The target was the antitoxin of a RelE/RelB toxin-antitoxin system from Thermoactinomycetaceae, and the binder was a 113-residue nanobody, numbered sequentially along its chain.

Target sequence: MLMQPALSTDVRKNWSEFFDMVVRGKPQAVQRNRDLAMFIALPHMREILKRYRFTLEIIQEDDGSFTGELQEVDLMWNTDSIDQLKKILAQDLMEYARNYMEEFNLHFHSPNRRDHFPYVLHVLIHDNLVDIVKLIDGDLERT

Starting design: QVQLQESGGGLVQAGGSLRLSCAASGNDSSINSMGWYRQAPGKEREFVAAISFSGFTNYADSVKGRFTISRDNAKNTVYLQMNSLKPEDTAVYYCASGGLKYWGQGTQVTVSS

Computed backbone of the complex, before any changes:
């Protein structure tokens, strides 16, 4: 590994100093035996994840309802209320993201769902539904 | 890559019932959300029913109260229970998954009067 890791025993002995170096400095690698992990400050993680956004595509159905889809994570919804479409998709996305982490080995080791991980993580670092809605790009005026 | 296979179609008299199944297969066949669509000869494909990852359901007005969508996550299968069938329900029924990325080959439903 080109990045030189800190030893886990040294990190434990100097936890406050290590945490401060991560938050105010730069990402750090930590090694315990053969295992490696990384500590990354949230602002740096946001920089990595900022491009993982959702594209809403909308189809108007024959009955006047609207079908929206988020192809990045294989989600869709149909509703009569187009104002509710992004909100319901964001709610469904939040539930999927939580379940992804609860069942991480199932999802991450699934070939169809491995690529969802950065999108899932980007959702989970936000605080509320309103913020998740802002990750969904697209407008009802685009047909 | 997900492969979808519909089953349960057939010929039924008006007022009858059918249960359609959509089984997902492939290396990993997990389904996030899924929709049922249908296409009658000479017509455009139309929305029938949807089930979200969270379990919310919605139906086209023409099938509300008669059709029920459900899912069995253990089997990676989604069902469409069709009751009180009408000749107007005659169509090829398709399931779609993966944000409408994956589609089955369709199953024929024919409702005779």
């Amino acid at each position: 590994m080109l990045m030189q890791p800190a030893l886990s025993t040294d990190v434990r002995k100097n936890w406050s100093e290590f945490f401060d170096m991560v938050v105010r400095g730069k990402p750090q690698a930590v090694q315990r035996n053969r295992d490696l992990a990384m500590f990354i400050a949230l602002p740096h993680m946001r920089e990595i994840l900022k491009r993982y956004r959702f594209t809403l595509e909308i189809i108007q159905e024959d009955d006047g309802s609207f079908t929206g889809e988020l192809q990045e994570v294989d989600l869709m919804w149909n509703t009569d209320s187009i104002d509710q479409l992004k909100k319901i998709l964001a709610q469904d996305l939040m539930e999927y993201a939580r379940n992804y982490m609860e069942e991480f080995n199932l999802h991450f080791h699934s070939p169809n769902r491995r690529d969802h991980f950065p999108y899932v993580l980007h959702v989970l670092i936000h605080d509320n539904l309103v913020d998740i809605v802002k990750l969904i790009d697209g407008d009802l005026e685009r047909t | 890559q997900v492969q979808l296979q519909e089953s349960g179609g057939g010929l039924v008299q008006a007022g009858g019932s059918l249960r359609l199944s959509c089984a997902a297969s492939g290396n990993d066949s997990s389904i996030n959300s899924m929709g049922w669509y249908r296409q009658a000869p000479g017509k455009e494909r139309e929305f029938v029913a949807a089930i979200s990852f969270s379990g919310f359901t919605n139906y086209a007005d023409s099938v509300k109260g008669r059709f029920t969508i459900s899912r069995d996550n253990a089997k990676n299968t989604v069902y469409l229970q069709m009751n009180s069938l009408k000749p107007e329900d005659t169509a090829v029924y398709y399931c779609a998954s993966g944000g409408l990325k994956y589609w089955g080959q369709g199953t024929q439903v024919t409702v005779s009067s």

Structures and effects here came from prediction rather than experiment, so real binding may differ.

The starting nanobody lay across the target's L75–N78 strand, which it touched through S33, F47, A50, S52, F56 and N58. In CDR2, F53 and S54 reached the target helix carrying D92, E95, Y96 and N99. CDR1 met the target's S110–R113 loop, while L100 and K101 in CDR3 contacted the target's E69 and D74, respectively.

## Round 1: I51Y, F53Y, L100Y

Swapping in I51Y, F53Y and L100Y gave a stronger predicted binder, which became the baseline. Y53 stayed against the target helix, added packing on L75 and D92, and offered N99 a hydrogen bond that phenylalanine's ring could not. Where leucine had packed on the target's E69, Y100 hydrogen-bonded to E69 and E61 and lay against I59 and T67. Position 51 only grazed the target's W77, before and after. The gain could not be assigned to one mutation.

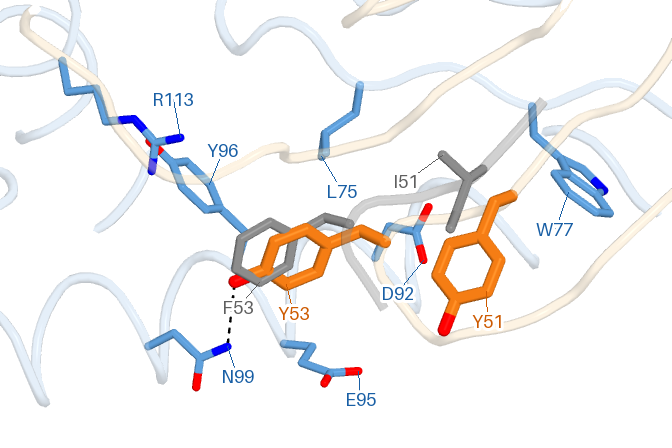
F53Y and I51Y near the target's L75, W77, D92, Y96 and N99, with old side chains gray, new ones orange and target residues blue. Throughout, dashed lines are the polar contacts of just the one model drawn; only those that persist from model to model count as bonds in the text.

## Round 2: Y51S

Y51S was expected to lower affinity. Both side chains at this CDR2 position hardly reached the target's W77, so the contacts did not explain the drop.

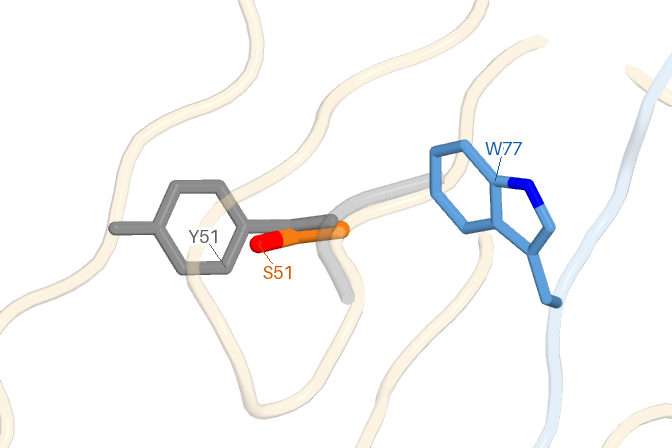
Y51S beside the target's W77.

## Round 3: G98D

The G98D form gripped the target far less tightly in the model. Glycine in CDR3 had only brushed the target's E69, D74 and M76. Aspartate pressed against D74, and repulsion between the two carboxylates was the likely cost.

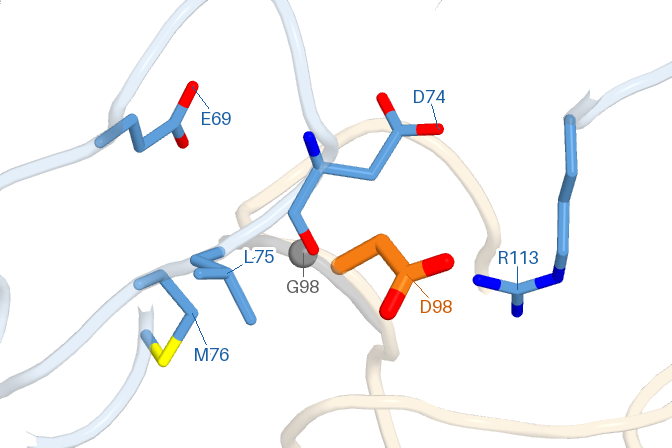
G98D with the target's E69, D74 and M76.

## Round 4: S52Y

Introducing S52Y left a much weaker predicted binder. Serine had sat against the target's W77, whereas the tyrosine variant could not be placed reliably on the target. The ring was probably too large for this spot.

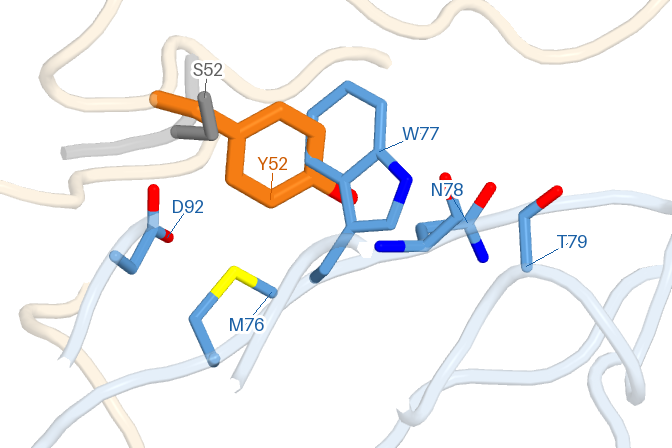
S52Y laid onto the baseline's pose, near the target's M76, W77 and D92.

## Round 5: S30G

S30G was expected to raise affinity and joined the baseline. This CDR1 position gave up its side-chain hydrogen bond to the target's R113 but kept the backbone one. The neighboring S29 gained a hydrogen bond to R113 and packing on the target's L106, so glycine's flexibility may have let the loop settle better.

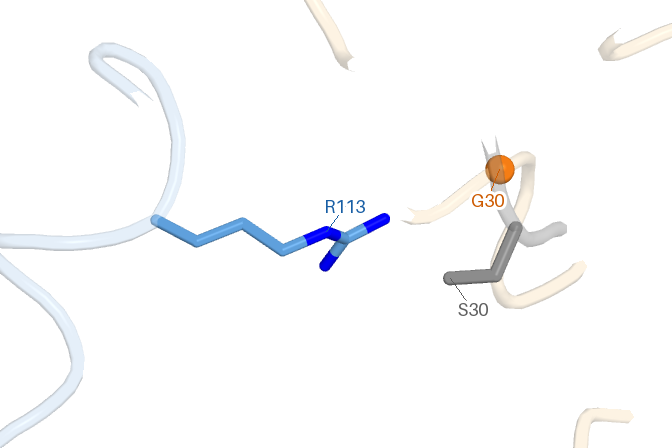
S30G beside the target's R113.

## Round 6: Y53E

The Y53E form had a far looser predicted grip. Tyrosine had covered the target's L75, D92, E95 and Y96 and hydrogen-bonded to N99, while the glutamate variant found no dependable pose. Losing the ring and bringing an acid toward D92 and E95 plausibly both hurt.

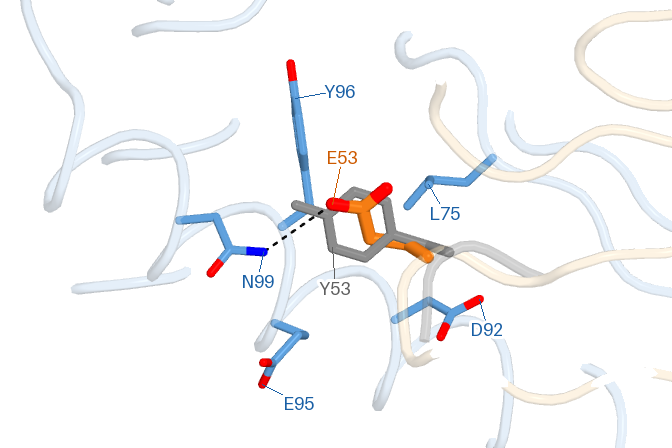
Y53E with the target's L75, D92, E95, Y96 and N99.

## Round 7: S52R, S54Y, K101Q

Swapping in S52R, S54Y and K101Q sharply weakened predicted binding. The binder's S52 had rested on the target's W77, S54 had hydrogen-bonded to D92 and E95, and K101 had made little contact. The variant's position on the target was uncertain. Crowding in CDR2 would fit round 4, though no mutation was isolated.

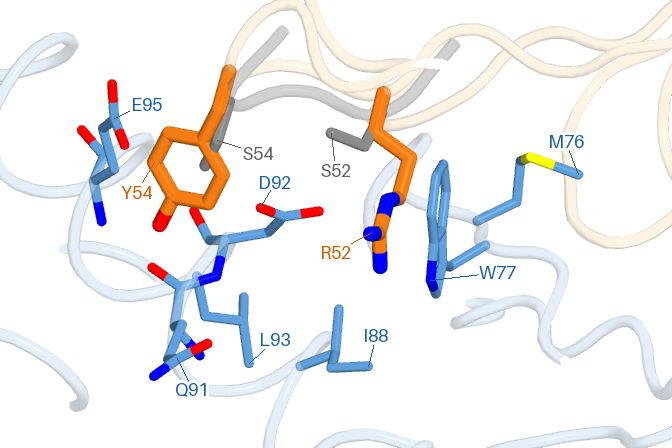
S54Y and S52R laid onto the baseline's pose, near the target's W77, D92 and E95.

## Round 8: G26R

G26R was expected to leave affinity about the same, and the baseline stood. Neither residue at this CDR1 position made lasting contact with the target, so the added charge apparently had no partner.

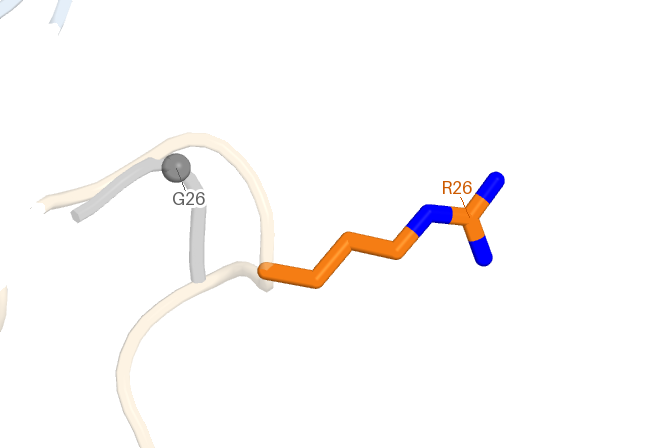
G26R with the old binder laid onto the new pose and no target residue close enough to draw.

## Round 9: G30M, N32Y, S52N

The form carrying G30M, N32Y and S52N held the target less tightly in the model. M30 traded a backbone hydrogen bond to the target's R113 for packing on H107 and R113. Y32 still reached the target's Y96 and R113 but lost asparagine's contacts with D74 and L75. N52 added a hydrogen bond to the target's D92, while the binder's S29 let go of L106 and R113. The disturbed CDR1 network may have outweighed the new contacts.

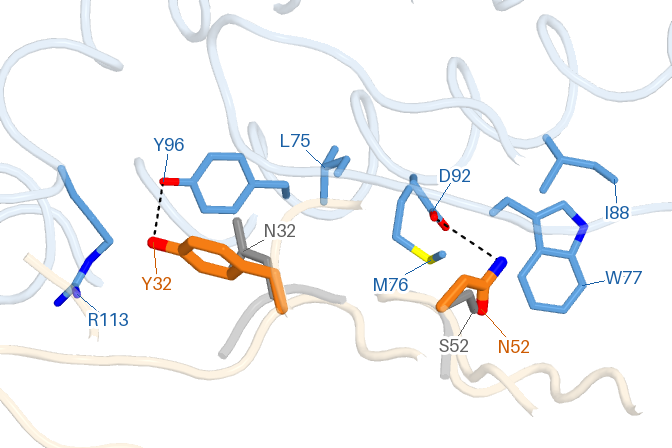
N32Y and S52N with the target's L75, W77, D92, Y96 and R113.

## Round 10: S33R, Y51E, G99S

Introducing S33R, Y51E and G99S made a far weaker predicted binder. Serine 33 had hydrogen-bonded to the target backbone at D74 and M76, where arginine merely packed, and nearby CDR1 bonds to D74 and R113 also vanished. E51 stayed marginal, and the binder's S99 gained hydrogen bonds to the target's E69. Losing the strand bonds was a plausible cause, although position 51 had also mattered in round 2.

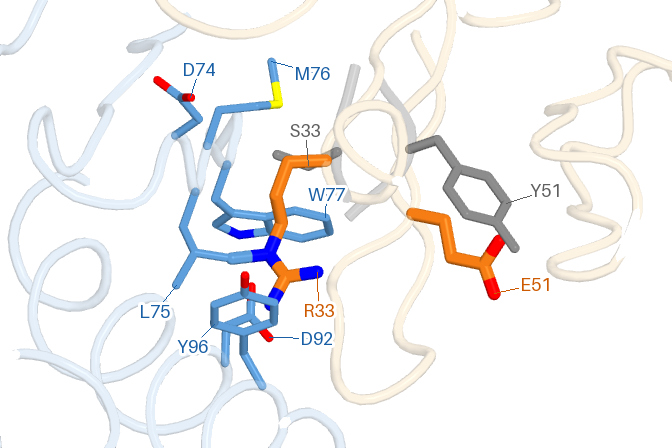
S33R and Y51E with the target's D74, L75, M76 and W77.

## Round 11: G35I

G35I was expected to improve affinity and was carried forward. Glycine at the end of CDR1 had scarcely touched the target's M76, whereas isoleucine packed against it, probably filling a gap with a matching nonpolar side chain. The binder's A50 lost contact with M76, but Y37, F56 and G99 gained contacts with the target's E61, I88 and E69, respectively.

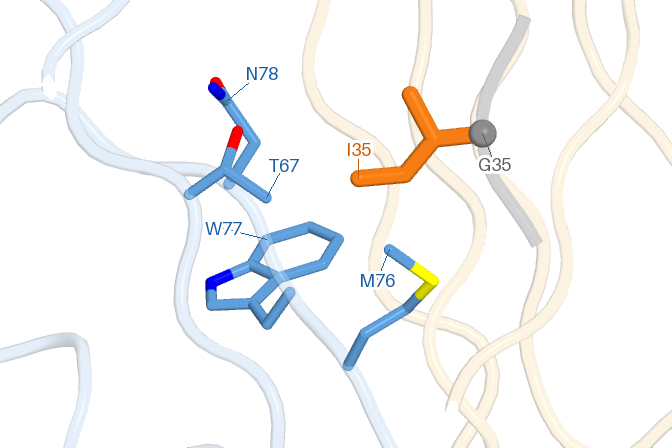
G35I with the target's T67, M76, W77 and N78.

## Round 12: G98R

The G98R form gripped about as tightly in the model and was not kept. Arginine went beyond glycine's glancing contacts to lie against the target's D74, but formed no salt bridge. Its tolerance suggested that charge, more than size, had been the problem in round 3.

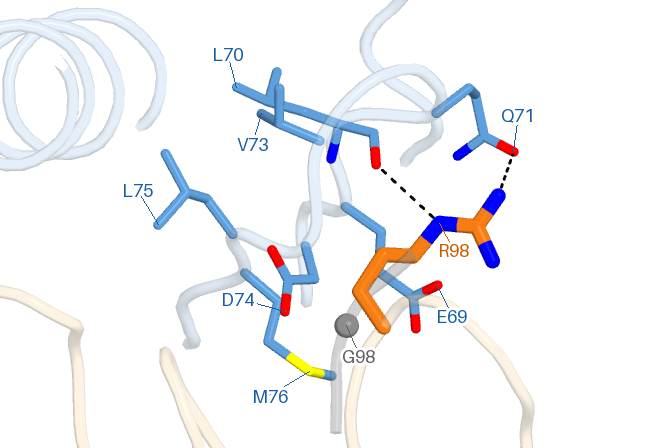
G98R with the target's E69, D74, L75 and M76.

## Round 13: S33H, S54N, G98A

Swapping in S33H, S54N and G98A greatly weakened predicted binding, and no reliable pose emerged. The binder's S33 had hydrogen-bonded to the target's M76 backbone, and S54 to D92 and E95. Since the lightly engaged position 98 had accepted arginine, the serine replacements were the likelier causes.

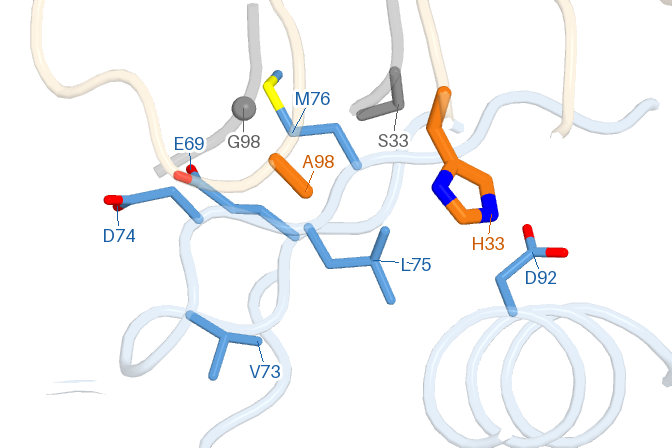
S33H and G98A with the target's E69, D74, L75 and M76.

## Round 14: D28V, S52D, Y100T

D28V, S52D and Y100T together were expected to lower affinity steeply. V28 lost aspartate's packing on the target's L106, and position 100 was only loosely engaged with either residue. D52 still touched the target's W77 but put a negative charge next to D92, and the binder's Y53 lost its backbone hydrogen bond to D92. Repulsion there was the most evident suspect.

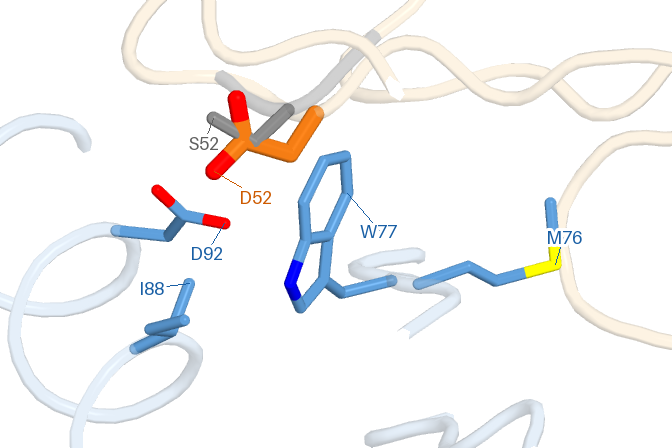
S52D with the target's W77, I88 and D92.

## Round 15: N27D, N58K, Y100R

The N27D, N58K and Y100R form had much the same predicted grip, so the baseline remained. K58 formed a salt bridge with the target's D80, and R100 formed one with E61. However, D27 lost asparagine's hydrogen bond to the target's R113, and position 58 lost its bond to the N78 backbone. Gains and losses may have cancelled.

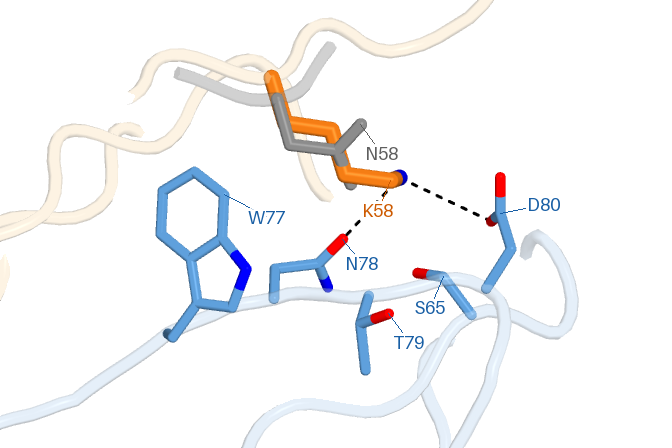
N58K with the target's W77, N78, T79 and D80.

## Round 16: G26N

Introducing G26N left a roughly equal predicted binder, and it was not adopted. Glycine had skimmed the target's N112 and asparagine made no stable contact, consistent with a position outside the working interface.

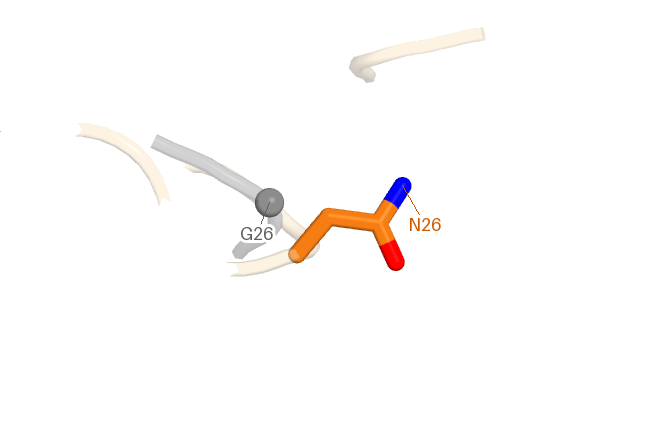
G26N, with no target residue close enough to draw.

## Round 17: G30S, I35G, Y100L

G30S, I35G and Y100L, all returns to starting residues, were expected to reduce affinity. G35 lost isoleucine's packing on the target's M76, which L100 now touched. S30 kept the backbone bond to the target's R113 and D28 gained a salt bridge there, but S29 lost its hold on L106 and R113. The result agreed with rounds 5 and 11 without separating the mutations.

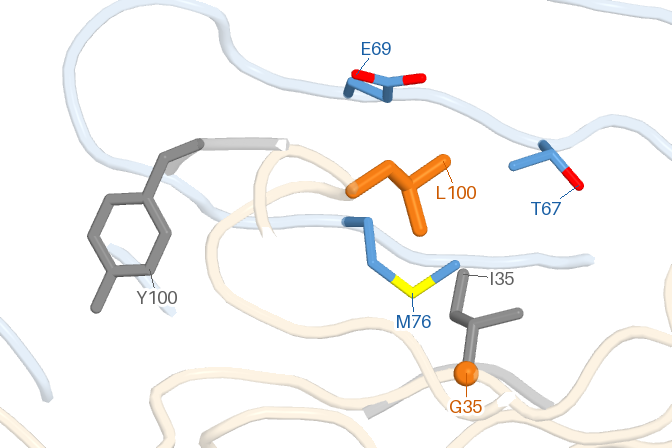
Y100L and I35G near the target's T67, E69 and M76, with the old binder laid onto the new pose.

## Round 18: Y53H, S54R, F56S

The Y53H, S54R and F56S form gripped far less tightly in the model. H53 kept tyrosine's contacts except the backbone bond to the target's D92. R54 replaced serine's hydrogen bonds to D92 and E95 with a D92 salt bridge, a bond to Q91 and packing along the helix. S56 still touched the target's W77 but lost I88. The salt bridge apparently could not offset the smaller nonpolar surface and lost bonds.

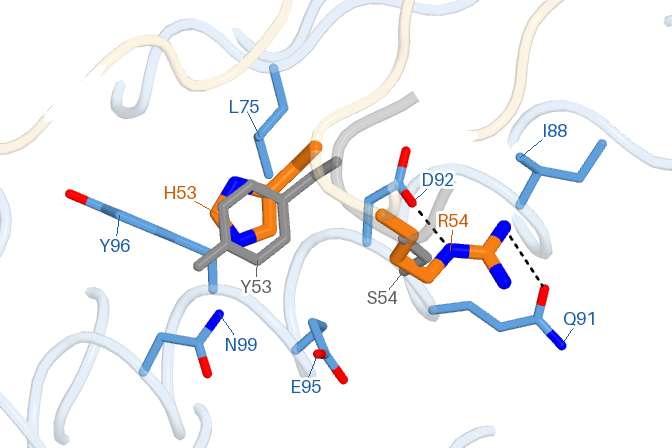
Y53H and S54R with the target's Q91, D92, E95, Y96 and N99.

## What the predictions favor

The best design was the round 11 baseline, carrying S30G, G35I, I51Y, F53Y and L100Y. It had a confidently modelled interface and far stronger predicted binding than the start.

Final design: QVQLQESGGGLVQAGGSLRLSCAASGNDSGINSMIWYRQAPGKEREFVAAYSYSGFTNYADSVKGRFTISRDNAKNTVYLQMNSLKPEDTAVYYCASGGYKYWGQGTQVTVSS

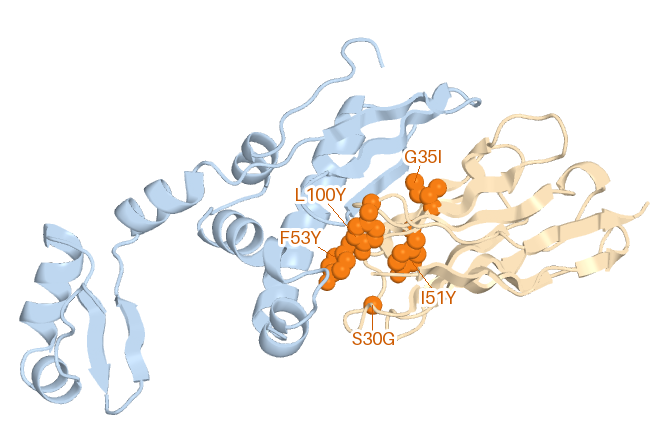
The final complex, with the target pale blue, the binder pale orange and side chains that differ from the start as orange spheres.

Along the target's L75–N78 strand, the predictions favored a nonpolar isoleucine at binder position 35 against M76 and small serines at 33 and 52. Against the target helix, they favored tyrosine at 53, serine at 54 to bond with D92 and E95, and phenylalanine at 56 to span W77 and I88. Glycine at 30, with S29 and N32, suited the target's R113. Support for binder positions 29, 32, 33, 54 and 56 came only from contacts or combined mutations.

Tyrosine at binder position 51 beat serine for unclear reasons, while position 26 tolerated both substitutions. The predictions argued against bulk at 52 and against acids at 53 and 98, and probably 52, near the target's D92, E95 and D74. Positive residues near the target's acids brought no net predicted gain in any variant tried.